Redesigning a nanobody against an SRPBCC family protein

The target is an SRPBCC family protein from Pseudomonadota: MTTVNVSETVAASADDVWRIISDFGGVEPNEMIAGCTVDGEGVGAVRTITLNGGGEIIESLESHDNSAQVFSYAIINDCPLPVKNYLSTVKVSDDGNGGATVDWSSTFEAAGAPEDTVVDLIKGVYKGGIARVRSKLGL

The starting binder is this nanobody, numbered sequentially along its chain: EVQLVESGGGLVQAGGSLGLSCSASGLDGPFLFSGWYRQAPGKQREFVARIDLSGSTKYADTVKGRFTISRDNAKNTVYLQMNSLKPEDTAVYYCSSDNLFNLDYWGQGTLVTVSS

Modelled complex:
């Protein structure tokens, strides 16, 4: 079982960061992402991220707590990410200086590529996701 | 700083072959996807080929059977072998790499001209 942890600060309030990052359907299209749809609301909701050129990443919302500002999600299909049994947790907290700390972690089994390569890939994905939160906040 | 640099473009006669490469530097980890897009004069940029970290590939219908994408993860390099070239393949070819939810990275492009 492999664990990844990324922790970064964002120069915005925890509430503002939480509003952006906890939007389960808030995956915007880009050159690789054709779109995102969500079926259901709250825990048990399923998002389908459709890729340009084919393929999907299908994820279920496993837990969500607005007061603790933490949620978790799992990948539930065979997708292009080289992982199995993927469960991720995102937690936002006040950094004590008017900003926020985003802690993005996961557990999984590496599959289809060496473990070290998959760890580096997933870290890059989380750093990129936090960068998108900064962009949406005008940072 | 992430940089993608394409090379291998040039002038080739119809029916000929050409190999493109794309070298990545400044990367904080591997790309999940690497791919090639192309843009002919006056047209929108279009998908050509994509390869993921596991080696799985996708191709545009217009190039299937003629083009082959591959990657060398040790060299951080992605290749596009283009065979049976047609004048319609004339375009600037762009390398792209992506970790899905990040900002997309693009090279500056390499021109391929296929003469009849």
């Amino acid at each position: 079982m492999t664990t990844v942890n990324v922790s970064e600060t964002v120069a915005a309030s925890a509430d503002d960061v939480w509003r952006i990052i906890s939007d389960f359907g808030g995956v915007e299209p880009n050159e690789m992402i054709a779109g995102c749809t969500v079926d259901g609301e709250g825990v048990g909701a399923v998002r389908t991220i459709t890729l340009n050129g084919g393929g999907e990443i299908i994820e279920s919302l496993e837990s969500h707590d607005n007061s603790a500002q933490v949620f978790s999600y799992a990948i539930i299909n065979d997708c292009p990410l080289p992982v199995k049994n993927y469960l991720s947790t995102v937690k936002v907290s006040d950094d004590g200086n008017g900003g926020a700390t985003v802690d993005w972690s996961s557990t999984f089994e590496a599959a289809g590529a060496p473990e070290d390569t998959v760890v580096d890939l997933i870290k890059g994905v989380y750093k990129g996701g936090i960068a998108r939160v900064r962009s949406k906040l005008g940072l | 700083e992430v940089q993608l640099v394409e090379s291998g473009g040039g002038l080739v006669q119809a029916g000929g072959s050409l190999g493109l490469s794309c070298s990545a530097s400044g990367l904080d980890g591997p790309f999940l996807f690497s791919g090639w897009y192309r843009q002919a004069p006056g047209k929108q940029r279009e998908f050509v080929a994509r390869i993921d970290l596991s080696g799985s590939t996708k191709y545009a219908d217009t190039v299937k059977g003629r083009f082959t994408i591959s990657r060398d993860n040790a060299k951080n390099t992605v290749y596009l072998q283009m065979n049976s070239l047609k004048p319609e393949d004339t375009a600037v070819y762009y390398c792209s790499s992506d970790n899905l939810f990040n900002l997309d990275y693009w090279g500056q492009g390499t021109l391929v001209t296929v003469s009849s």

Every structure and every effect on binding described here comes from computation, and none from a measurement.

Step 1. What happens with Asp28→Glu in the binder's CDR1 loop and Asp52→Ser in CDR2? The starting design, which serves as the current lead, cannot be placed reliably on the target, so neither aspartate has known partners.

Prediction: The variant scores about level with the start, which stays in place. Lengthening one acidic side chain and removing another charge leaves the binding mode unresolved.

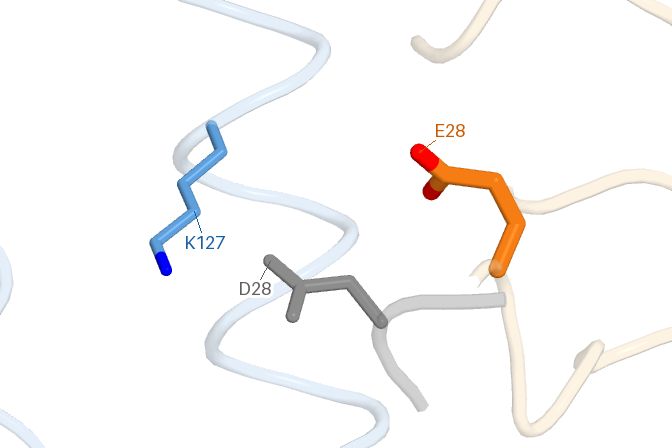
Binder Asp28→Glu near target Lys127, with the old side chain in gray, the new one in orange and the target in blue. These views use one predicted model apiece and draw its polar contacts as dashes; the description keeps to bonds found in a majority of the models.

Step 2. How does the binder fare with Gly29→Val in CDR1 and Asp98→Glu in CDR3, two more positions whose contacts are unknown?

Prediction: It scores below the current lead. Valine restricts a backbone that glycine leaves flexible, but with the placement still uncertain, no contact explains the drop.

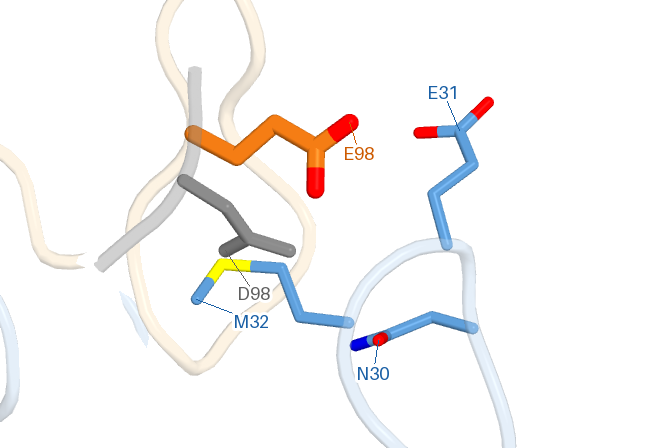
Binder Asp98→Glu with target Asn30, Glu31 and Met32.

Step 3. What about Ser54→Gly in CDR2 and Phe101→Leu in CDR3? Neither binder residue has an established partner.

Prediction: There is little change, and the start is kept. Dropping a small polar side chain and trading an aromatic ring for a branched hydrocarbon produces no convincing complex.

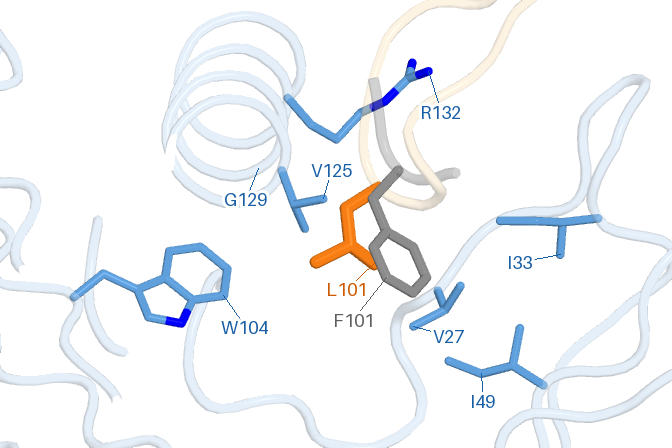
Binder Phe101→Leu among target residues including Ile33, Trp104, Val125 and Arg132.

Step 4. What comes of combining Asp28→Trp, Ser54→His and Asp98→Ser, one in each binder loop and all without known contacts?

Prediction: This trio scores below the current lead. It removes two negative charges and adds two rings, but the model is too uncertain to show which change matters.

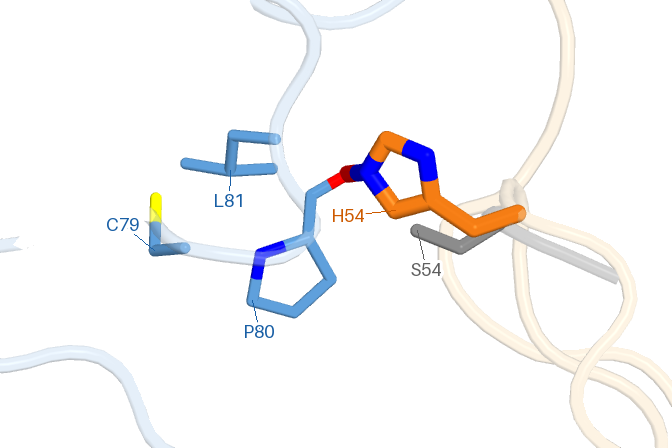
Binder Ser54→His near target Cys79, Pro80 and Leu81, with the old binder overlaid on the new pose.

Step 5. What do Phe101→Tyr and Leu103→Asp do in CDR3? Both original binder residues are hydrophobic, with no partners that can be assigned.

Prediction: The pair scores above the start and becomes the current lead. The binder now has a credible position on the target. Its Tyr101 lies against target Ile33, Trp104, Val125, Gly128, Gly129 and Arg132, and its backbone hydrogen-bonds to that arginine. Glycines in a helix leave room for a ring, which may suit tyrosine here. Binder Asp103 makes no lasting contact, though an exposed aspartate could be more comfortable than an exposed leucine. Either replacement may be responsible.

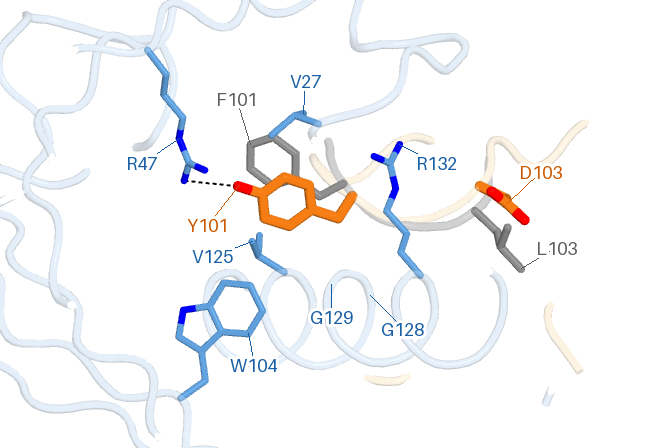
Binder Phe101→Tyr and Leu103→Asp with target residues including Trp104, Val125 and Arg132.

Step 6. What follows from Arg50→Lys, Ser54→Asn and Leu100→Asp? Binder Arg50 hydrogen-bonds to the backbone of target Gly53, and binder Ser54 touches target Gly112. Binder Leu100 rests against target Ile33, Ile57 and Val125, with a backbone hydrogen bond to target Asn30.

Prediction: The result scores far below the current lead and can no longer be placed with confidence. A short, charged aspartate among hydrocarbon side chains is a plausible cause, although losing the arginine could also contribute.

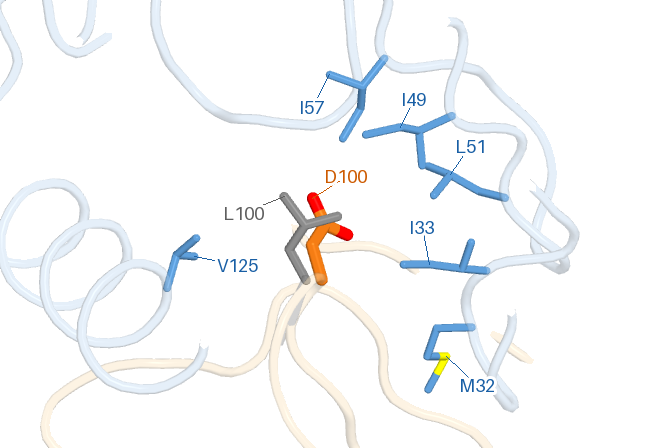
Binder Leu100→Asp amid target residues including Ile33, Ile57 and Val125.

Step 7. How do Phe31→His, Leu100→Val and Asp104→Pro compare? Binder Phe31 only grazes target Leu121, binder Leu100 occupies the hydrophobic patch around target Ile33, and binder Asp104 sits close to the similarly charged target Glu31.

Prediction: They score about even with the current lead and are not kept. Binder His31 remains peripheral, Val100 meets target Ile33, Leu51 and Ile57, and binder Pro104 touches target Met32. Relief from charge repulsion may be offset elsewhere, since binder Tyr101 loses target Ile33 and Trp104.

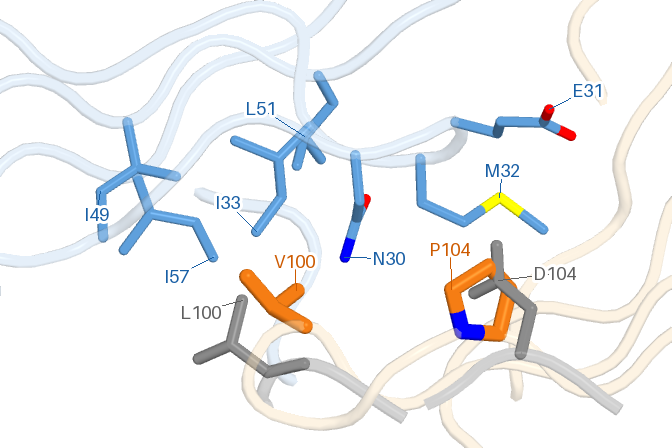
Binder Leu100→Val and Asp104→Pro with target residues including Glu31, Met32, Ile33 and Ile57.

Step 8. What if CDR3 takes Asp98→Tyr and Asn102→Tyr? Binder Asp98 touches target Met32, while the backbone of binder Asn102 hydrogen-bonds to target Asn30.

Prediction: With both tyrosines, the design scores below the current lead. Those interactions persist, binder Tyr102 adds target Gly128, and binder Ser54 leaves target Gly112. The rings may be awkward to accommodate, but the contacts offer no clear explanation.

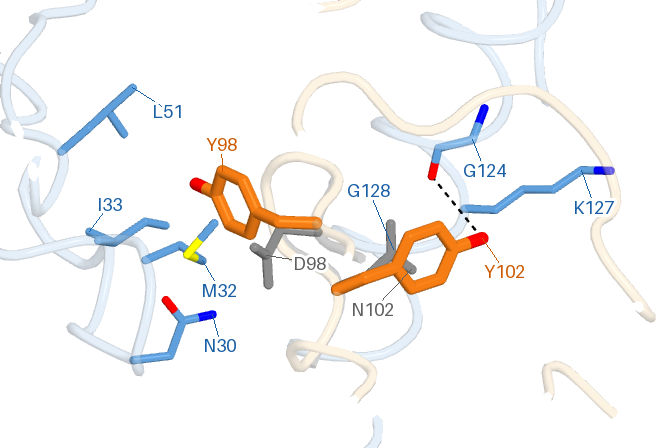
Binder Asn102→Tyr and Asp98→Tyr near target residues including Asn30, Met32 and Gly128.

Step 9. Where do Leu100→Glu and Tyr101→Phe leave the binder? The leucine contacts target Ile33, Ile57 and Val125, and the tyrosine lies between target Trp104 and the helix carrying Arg132.

Prediction: The variant scores roughly the same, so the current lead stands. Binder Glu100 lies along target Ile49 and Ile57, near the like charge of Glu59. Binder Phe101 meets target Val27, Arg47, Trp104 and Val125. Glutamate's longer carbon stem may preserve packing that aspartate cannot, and the tyrosine hydroxyl appears dispensable in this combination.

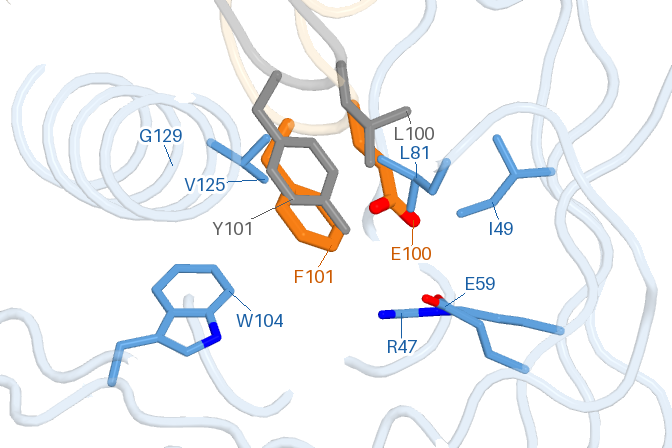
Binder Tyr101→Phe and Leu100→Glu with target residues including Arg47, Ile49, Glu59 and Trp104.

Step 10. What is the effect of Asp28→Glu, Lys58→Gly and Tyr101→Trp? Binder Asp28 forms a salt bridge with target Lys127, binder Lys58 brushes target Gly53, and binder Tyr101 sits beside target Trp104 and Val125.

Prediction: This set scores below the current lead. Binder Glu28 and Gly58 have no stable partners. Binder Trp101 stays against the target helix but lacks the contacts with Ile33 and Trp104, while binder Leu100 and Asn102 also lose interactions. The larger ring may displace CDR3, though the missing salt bridge is another candidate.

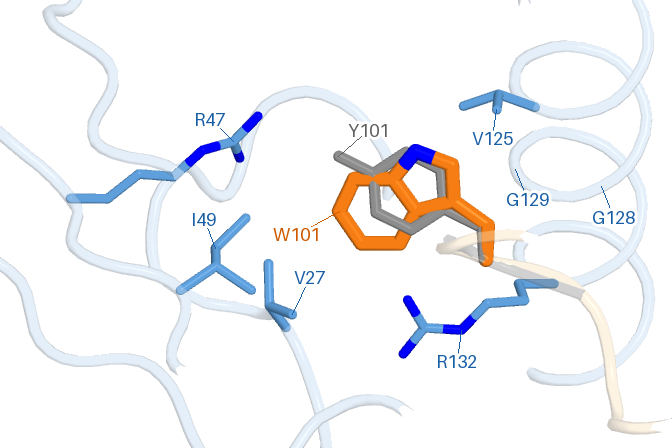
Binder Tyr101→Trp beside target residues including Val27, Val125, Gly129 and Arg132.

Step 11. How does the binder respond to Ser54→Thr, Asp98→Leu and Asn99→Leu? The serine touches target Gly112, the aspartate touches target Met32, and the asparagine only skims target Met32, Leu121, Gly124 and Val125.

Prediction: It scores far above the current lead, and all three replacements carry forward. Binder Thr54 keeps the serine's partner. Binder Leu98 covers target Met32 and Ile33, while binder Leu99 settles against target Gly124 and Val125. New hydrogen bonds join binder Tyr101 to target Glu59 and framework Tyr37 to the backbone of target Glu31, although binder Leu100 gives up some contacts. Leucines probably suit this nonpolar surface because burying polar groups costs them their bonds to water. The individual contributions remain unseparated.

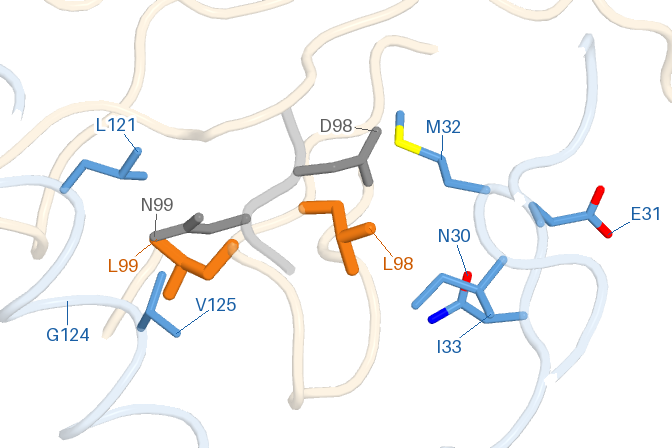
Binder Asn99→Leu and Asp98→Leu with target residues including Met32, Ile33, Gly124 and Val125.

Step 12. What happens in CDR1 with Pro30→Ile and Phe33→Ile? Binder Pro30 rests on target Asp120 and Leu121, and binder Phe33 spans target Met32, Leu51 and Pro80.

Prediction: The pair scores far below the current lead. Binder Ile30 shifts to target Thr117 and Asp120, and binder Ile33 reaches only target Met32. Losing the aromatic ring's reach, proline's rigidity or both may outweigh a regained salt bridge between binder Asp28 and target Lys127.

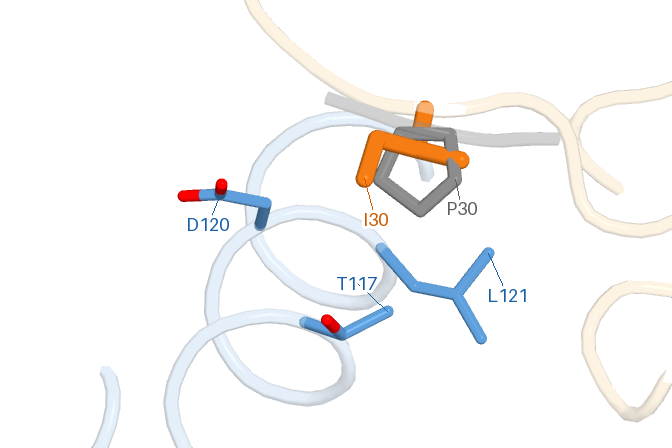
Binder Pro30→Ile with target Thr117, Asp120 and Leu121.

Step 13. What about the smaller side chains of Asn102→Ser and Asp104→Ala? Binder Asn102 touches target Gly128, while binder Asp104 contacts target Asn30 and hydrogen-bonds to the backbone of target Glu31.

Prediction: The design scores on a par with the current lead, which is retained. Binder Ser102 and Ala104 still touch target Gly128 and Asn30, respectively. The aspartate's hydrogen bond disappears, suggesting that it contributes little or that its loss is compensated.

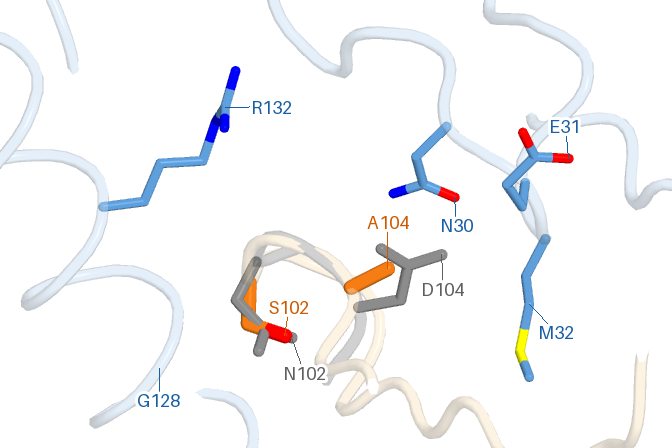
Binder Asn102→Ser and Asp104→Ala near target residues including Asn30, Glu31 and Gly128.

Step 14. How does Pro30→Ile fare alongside Lys58→Glu? Binder Pro30 contacts target Asp120 and Leu121, and binder Lys58 hydrogen-bonds to the backbone of target Gly53.

Prediction: Together they score far below the current lead. Binder Ile30 adds target Thr117 and a backbone hydrogen bond with Asp120, but binder Glu58 hardly reaches target Asn52 and Gly53. Binder Phe33 loses target Pro80, and binder Tyr37 and Arg50 lose existing hydrogen bonds, though the arginine finds another. Local gains may come at the expense of the wider fit.

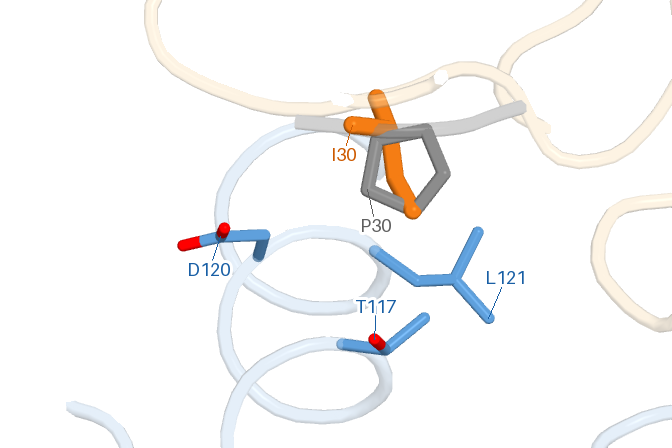
Binder Pro30→Ile beside target Thr117, Asp120 and Leu121.

Step 15. What do Leu53→Gln and Thr54→Asn bring to CDR2? Binder Leu53 lies against target Thr117 and Leu121, and binder Thr54 against target Gly112.

Prediction: This version scores below the current lead. Binder Gln53 touches target Pro82 and Leu121, and binder Asn54 hydrogen-bonds to the backbone of target Pro80. That bond may not repay the cost of putting glutamine's amide on a hydrophobic surface.

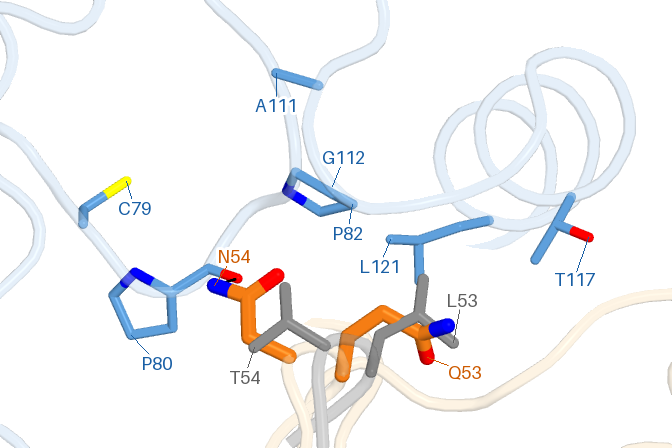
Binder Leu53→Gln and Thr54→Asn with target residues including Pro80, Pro82, Gly112 and Leu121.

Step 16. What results from pairing Lys58→Glu with Asn102→Ser? The binder's lysine touches and hydrogen-bonds to target Gly53, and its asparagine contacts target Gly128.

Prediction: The combination scores above the current lead and takes its place. Both positions keep their glycine partners, without the lysine's hydrogen bond. Binder Asp103 now lies against target Arg132, while binder Leu99 and Leu100 release target Val125 and binder Thr54 leaves target Gly112. A smaller neighbour may help the aspartate approach the arginine. Neither replacement gave a gain in its earlier pairing, so context seems to matter.

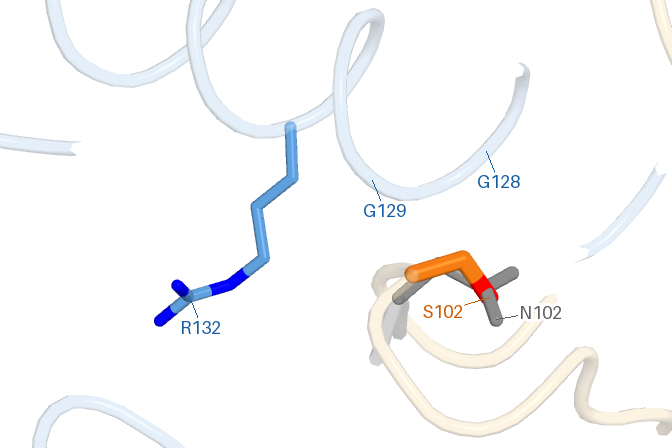
Binder Asn102→Ser with target Gly128, Gly129 and Arg132.

Step 17. What do Pro30→Ile and Asp104→Ala do in this setting? Binder Pro30 still meets target Asp120 and Leu121, and binder Asp104 meets target Asn30.

Prediction: The variant scores below the current lead. Those contacts survive and binder Ile30 adds target Thr117, but binder Phe33 again loses target Pro80, and binder Arg50 loses its bond to target Asn52. Proline may hold CDR1 in a useful shape, although its replacement is never tested alone.

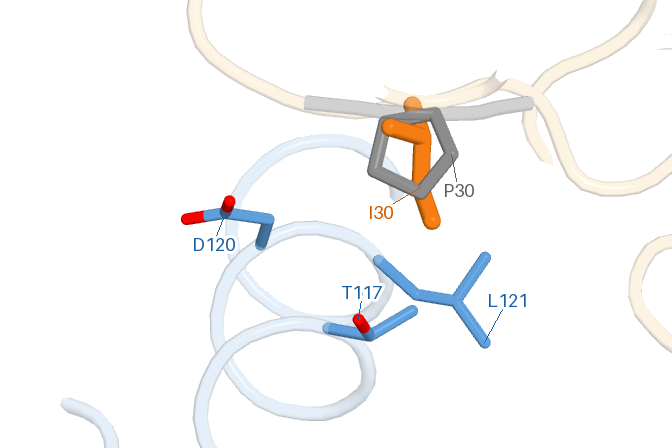
Binder Pro30→Ile shown against target Thr117, Asp120 and Leu121.

The best design overall comes from step 16 and carries Ser54→Thr, Lys58→Glu, Asp98→Leu, Asn99→Leu, Phe101→Tyr, Asn102→Ser and Leu103→Asp. It scores far above the start in predicted binding, with a confidently modelled interface.

Its sequence is: EVQLVESGGGLVQAGGSLGLSCSASGLDGPFLFSGWYRQAPGKQREFVARIDLTGSTEYADTVKGRFTISRDNAKNTVYLQMNSLKPEDTAVYYCSSLLLYSDDYWGQGTLVTVSS

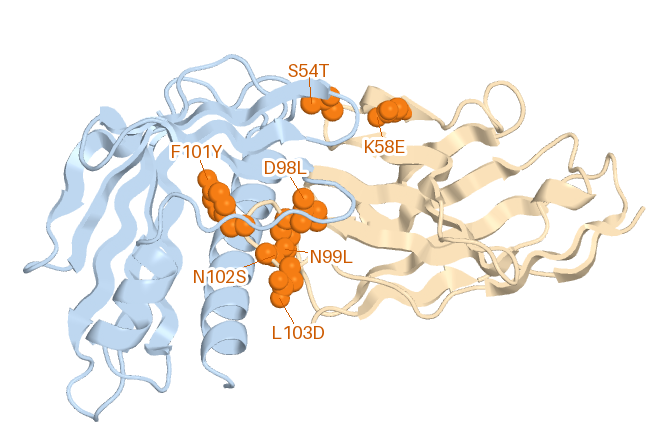
The whole final complex, with the target in pale blue, the binder in pale orange and the side chains that differ from the start as orange spheres.

So what does this target want from a binder? The predictions favor a hydrophobic stretch in CDR3, with binder Leu98 on target Met32 and Ile33, Leu99 on target Gly124, and Leu100 on target Ile49 and Ile57. Next comes a medium-sized aromatic residue. Binder Tyr101 lies against target Trp104 and Val125 and hydrogen-bonds to target Arg47, Glu59 and Tyr73. A small binder Ser102 then meets target Gly128, and an acidic binder Asp103 forms a salt bridge with target Arg132. There is some latitude, since variants with valine or glutamate at binder position 100, or phenylalanine at 101, hold level.

Around this core, the predictions favor keeping binder Pro30, Leu32 and Leu53 against target Leu121, and binder Phe33 across target Met32, Leu51 and Pro80. Polar contacts complete the modelled interface, with binder Tyr37 and Arg45 engaging target Glu31 and binder Arg50 bonding to the backbone of target Asn52.

The binder choices to avoid, each seen only alongside other replacements, are isoleucine at 30 or 33, glutamine at 53, aspartate at 100, tryptophan at 101, and tyrosines at 98 and 102. The predictions favor side chains that match their own patch of the target while leaving the neighbouring loops seated.